# Nanobody design against the Spo0A C-terminal domain protein

The target was a sporulation initiation factor Spo0A C-terminal domain-containing protein from Lachnospiraceae, possibly a single domain of it. The binder was a nanobody (VHH) of 112 residues.

Target sequence: MYDVRHVLRKAGLRSTYSGYNYLASAVALVLKDQEFYMKNVTSNLYRVVGEQYGVSNMCVEAAIRTMINSYWNQNSNKILSPLLGYPVFDKPTASEFISMLADYIQDHSSR

Starting nanobody: EVQLVESGGGLVQAGGSLRLSCVASGIQLSKNITAWYRQPPGNERDWVATIWGEYTLAADSVKGRFTVSRDNAKNTLYLQMNSLEPEDTATYYCWDYQARIWGQGTLVTVSS

The target site combined a loop bearing G85, Y86, P87 and F89 with helical surfaces that included H6, K10, S81 to L84, and the acidic D103 and D107. Numbering ran sequentially along each chain, without an antibody scheme.

All structures and binding effects described here came from computation rather than measurement. A script made each candidate from the current lead, meaning the best design so far, beginning with the starting nanobody.

## 1. L to T at position 57

Binder L57, in CDR2, only grazed target Y86 and P87. Threonine was expected to weaken the complex greatly. No reliable binding pose emerged, and the faint original contact did little to explain so large a loss.

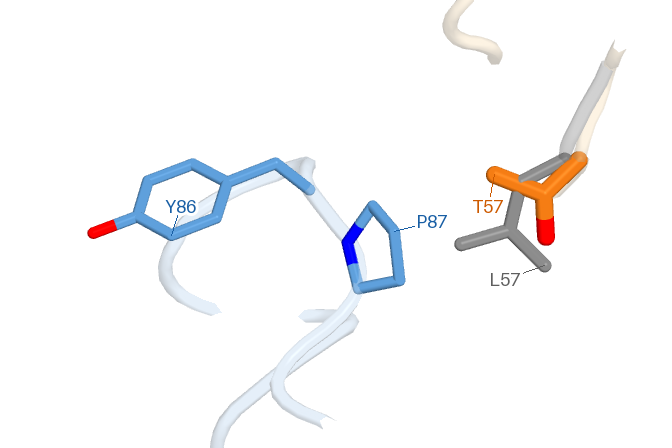
L to T at position 57, overlaid on the earlier pose, with the old side chain gray, the new one orange, and target Y86 and P87 blue. Dashes in these pictures mark polar contacts in a single prediction; the text goes by what most predictions agree on, which may be fewer bonds.

## 2. Y to S at position 97

Binder Y97, in CDR3, hydrogen-bonded to the backbone of target L84 and G85 and lay against G85 and Y86. The predicted verdict on serine was worse binding.

S97 held no lasting contact, probably being too short to reach the loop. Binder I33 and T50 gained packing there, but W47 lost its hydrogen bond to target G85, and W95 its contact with target D107.

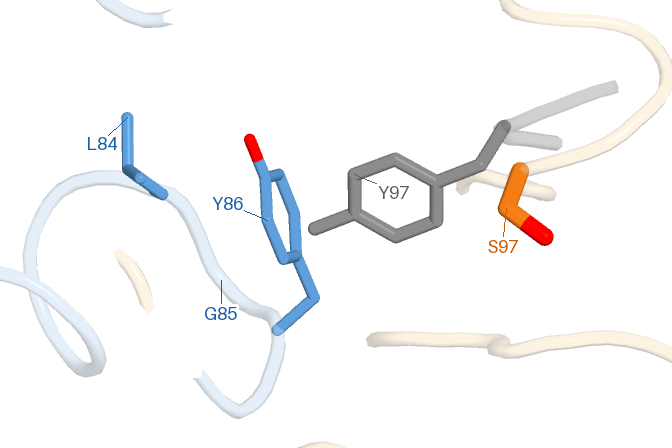
Y to S at position 97, with target L84, G85 and Y86.

## 3. W to I at position 52 and R to I at position 100

Binder W52, in CDR2, rested on target P87. R100, in CDR3, formed salt bridges with target D103 and D107 and a hydrogen bond with Q106. Together, the substitutions were predicted to be highly detrimental.

The nanobody could not be placed with confidence. Removing a positive charge from beside the acidic patch was a plausible cause, but this candidate could not separate the substitutions.

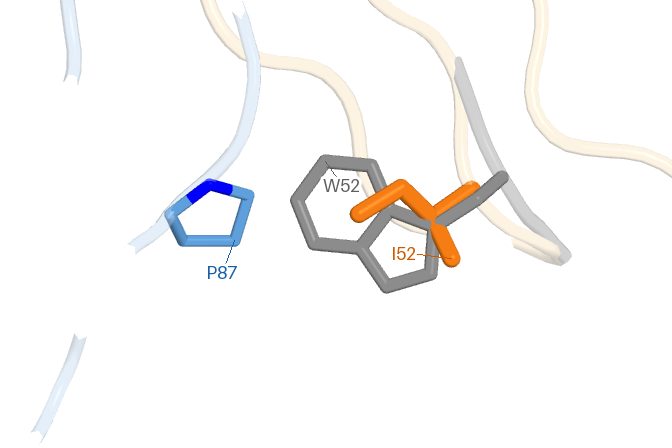
W to I at position 52, overlaid on the earlier pose beside target P87.

## 4. R to S at position 100

This time only binder R100, the partner of target D103, Q106 and D107, was replaced. Relative to the current lead, the candidate was modelled as binding far worse. Its pose was uncertain, suggesting that a short, neutral side chain could not replace arginine's reach and charge.

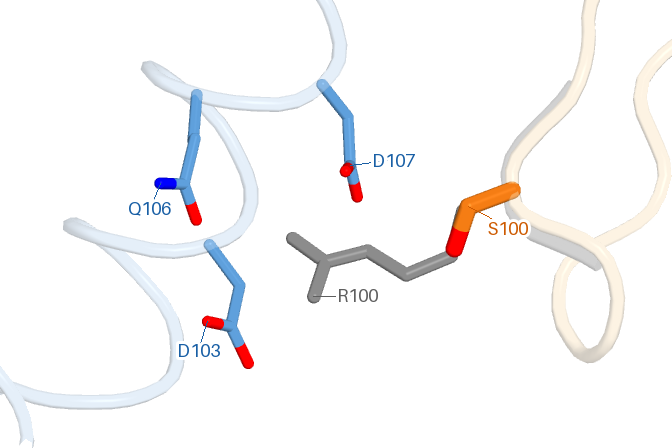
R to S at position 100, overlaid on the earlier pose beside target D103, Q106 and D107.

## 5. L to Y at position 57

Binder L57, lightly touching target Y86 and P87, became aromatic. When tyrosine was introduced, predicted binding fell sharply, and no dependable pose was found. Taken with threonine, this suggested that the position suited neither a short polar group nor a bulky ring.

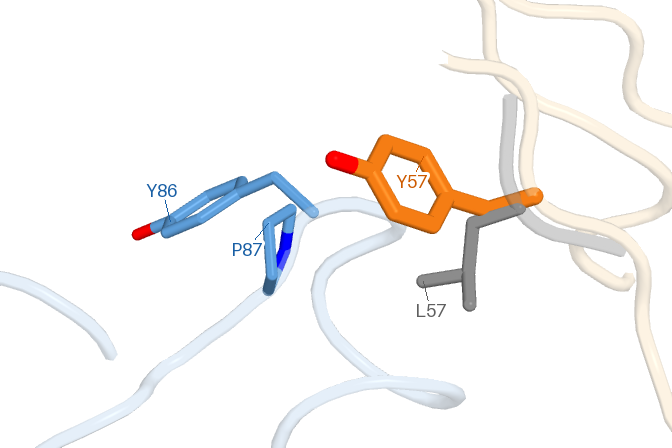
L to Y at position 57, overlaid on the earlier pose beside target Y86 and P87.

## 6. W to F at position 52 and R to I at position 100

This candidate shrank the binder ring facing target P87 and removed the charge facing target D103 and D107. The pair was expected to weaken the complex severely.

No convincing pose resulted. Losing arginine could have sufficed, as in candidate 4, so the effect of phenylalanine remained unknown.

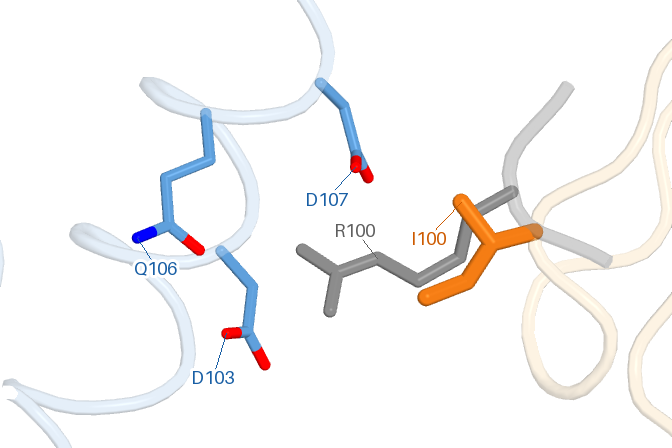
R to I at position 100, with target D103, Q106 and D107.

## 7. W to A at position 52

Binder W52, lying against target P87, was cut back to alanine while R100 stayed. The computed verdict was improved binding, and this candidate became the current lead.

A52 made no steady target contact in this model, so new contacts did not explain the gain. Removing the large ring may have let the target loop sit more comfortably.

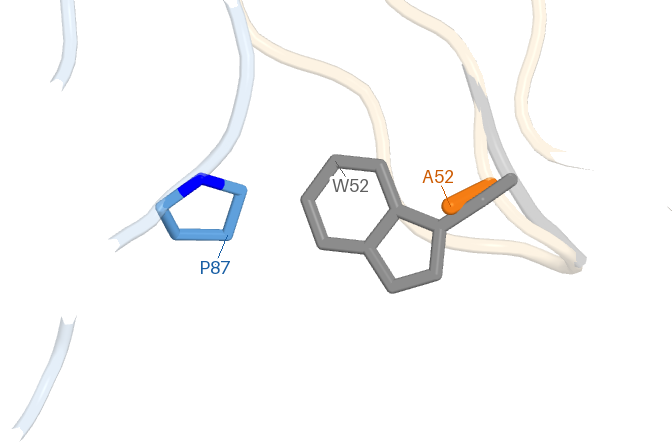
W to A at position 52, with target P87.

## 8. Y to K at position 97

Binder Y97 still hydrogen-bonded to the backbone of target L84 and G85 and touched G85 and Y86. Lysine was predicted to be beneficial and was carried forward with A52.

K97 lay against target Y86 without those hydrogen bonds. Binder I33 gained contact with target Y86 and binder Y55 with target F89, while W95 left target D107. Unlike serine, lysine was probably long enough to keep packing against the loop, and it may have done so more flexibly than tyrosine.

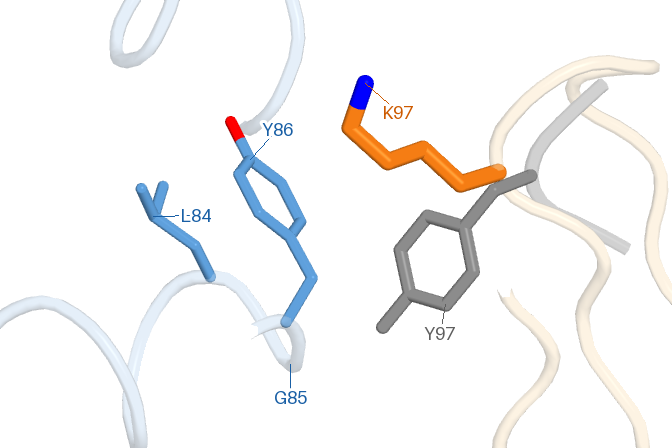
Y to K at position 97, with target L84, G85 and Y86.

## 9. T to I at position 56 and L to M at position 57

In the binder's CDR2, T56 had no lasting target contact, while L57 now rested on target P87. Relative to the current lead, the pair was predicted to bind better, and both substitutions were kept.

I56 gained no steady contact, whereas M57 spread across target S81, Y86 and P87. Binder E44 lost its packing against target Y2. Flexible, nonpolar methionine may have followed this surface better than threonine or tyrosine, although those were tried in an earlier design and M57 was never tested apart from I56.

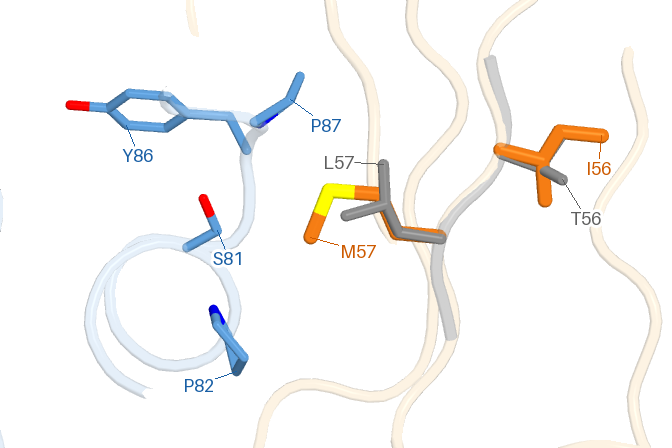
L to M at position 57 and T to I at position 56, with target S81, P82, Y86 and P87.

## 10. R to W at position 100

Binder R100 retained its bonds to target D103, Q106 and D107 and also packed against D103. Tryptophan was expected to weaken the complex greatly. The model settled on no trustworthy pose, suggesting that bulk could not stand in for charge.

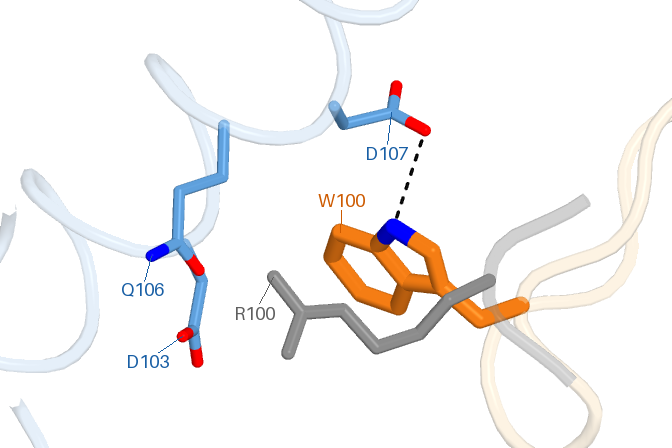
R to W at position 100, with target D103, Q106 and D107.

## 11. W to V at position 95

Binder W95, in CDR3, now lay against target Y86. The predicted verdict on valine was much worse binding.

V95 held no steady contact, and binder W102 lost its hydrogen bond to the backbone of target D107, although K97 gained one to that of target L84. Valine was probably too small to fill the space beside Y86.

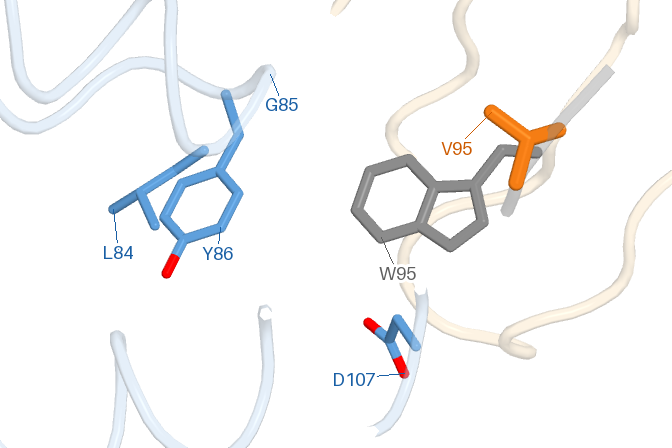
W to V at position 95, with target L84, G85, Y86 and D107.

## 12. Y to L at position 55

Binder Y55, in CDR2, packed against target P87 and F89. Leucine was predicted to be roughly neutral and was not kept.

L55 touched the same residues, and binder W102 gained contact with target R111. Nonpolar surface apparently served here without an aromatic ring.

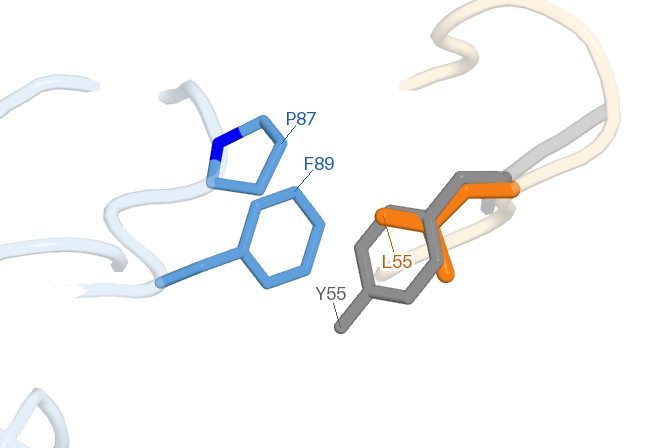
Y to L at position 55, with target P87 and F89.

## 13. E to D at position 54 and Q to N at position 98

Neither binder E54, in CDR2, nor Q98, in CDR3, touched the target consistently. When both were shortened, predicted binding was essentially unchanged, and the current lead stood. D54 and N98 likewise lacked steady contacts, which probably explained the indifference.

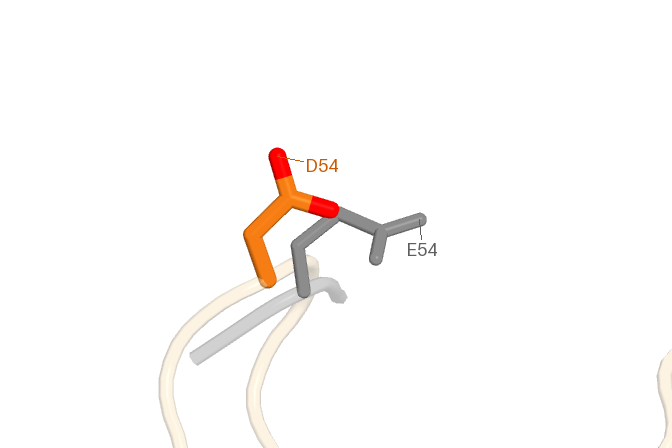
E to D at position 54, with no target residue near enough to draw.

## 14. R to Q at position 100

Binder R100, bonded to target D103, Q106 and D107, became a neutral amide. Relative to the current lead, the candidate was expected to bind worse.

Q100 only brushed D103 and D107, while binder E44 gained packing and a hydrogen bond with target Y2. Glutamine's length and polarity may have made the loss milder than with serine or tryptophan, but it could form no salt bridge.

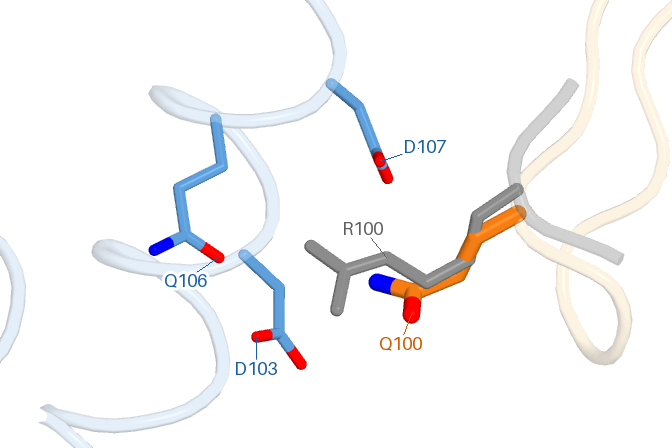
R to Q at position 100, with target D103, Q106 and D107.

## 15. T to H at position 50

Binder T50, in CDR2, sat against target G85 and hydrogen-bonded to its backbone. When histidine was introduced, predicted binding weakened greatly.

H50 kept those contacts and added target Y86 and P87, and binder I33 and Y37 also gained loop contacts. However, M57 lost its hold on target S81, Y86 and P87. The larger ring may have shifted the loop away from methionine, a cost that the new contacts did not repay.

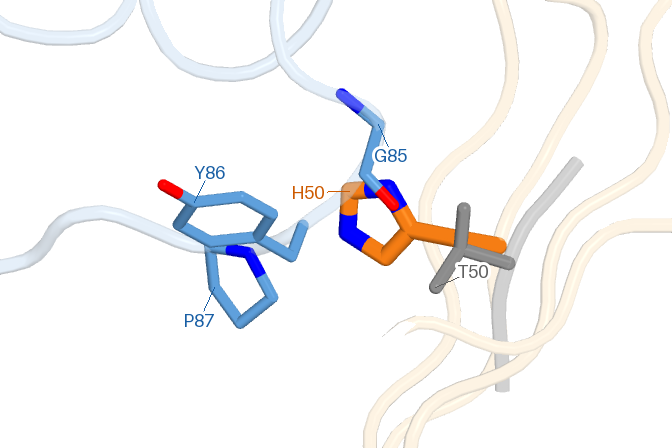
T to H at position 50, with target G85, Y86 and P87.

## 16. I to V at position 33

Binder I33, in CDR1, rested against target Y86. Valine was expected to leave the complex about as stable, so isoleucine stayed.

V33 only skimmed target G85 and Y86, and binder W102 gained contact with target R111. Close packing at position 33 seemed to matter little.

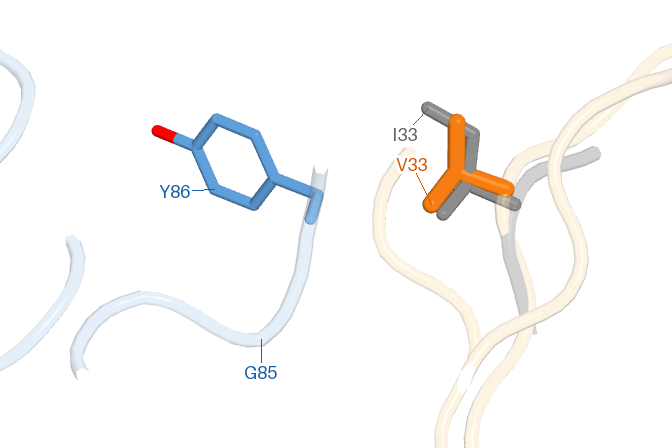
I to V at position 33, with target G85 and Y86.

## What this target wanted from a binder

The overall best was candidate 9, carrying A52, I56, M57 and K97. It was predicted to bind far better than the starting nanobody, with a confidently modelled interface.

Final nanobody: EVQLVESGGGLVQAGGSLRLSCVASGIQLSKNITAWYRQPPGNERDWVATIAGEYIMAADSVKGRFTVSRDNAKNTLYLQMNSLEPEDTATYYCWDKQARIWGQGTLVTVSS

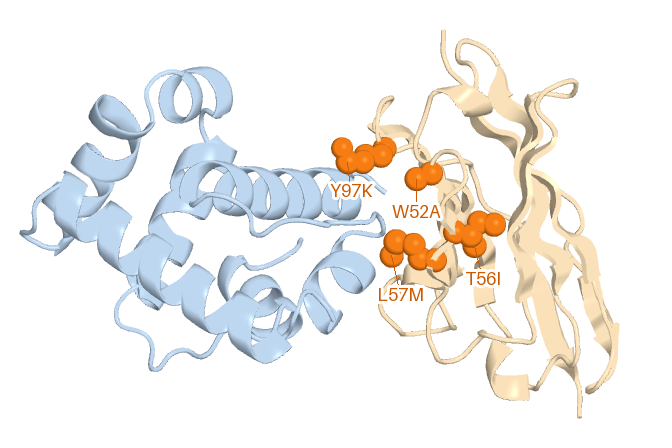
The final complex, with the target pale blue, the binder pale orange, and side chains that differ from the start as orange spheres.

The predictions favored arginine at binder position 100, its long, positive side chain facing target D103 and D107. Around the target loop from G85 to F89, they favored a large aromatic at 95, compact threonine at 50, long and flexible lysine at 97, and methionine at 57 together with isoleucine at 56. A small residue suited position 52, where alanine touched target P87 in the final model. Positions 33 and 55 tolerated somewhat smaller nonpolar residues.

The binder's framework also contributed contacts, though it was never varied: Y37 met target L84 and H108, E44 met H6 and K10, W47 met P82 and G85, and W102 met D107 and H108.

The predictions argued against removing the charge at 100, using short side chains at 95 or 97, placing histidine at 50, and putting threonine or tyrosine at 57.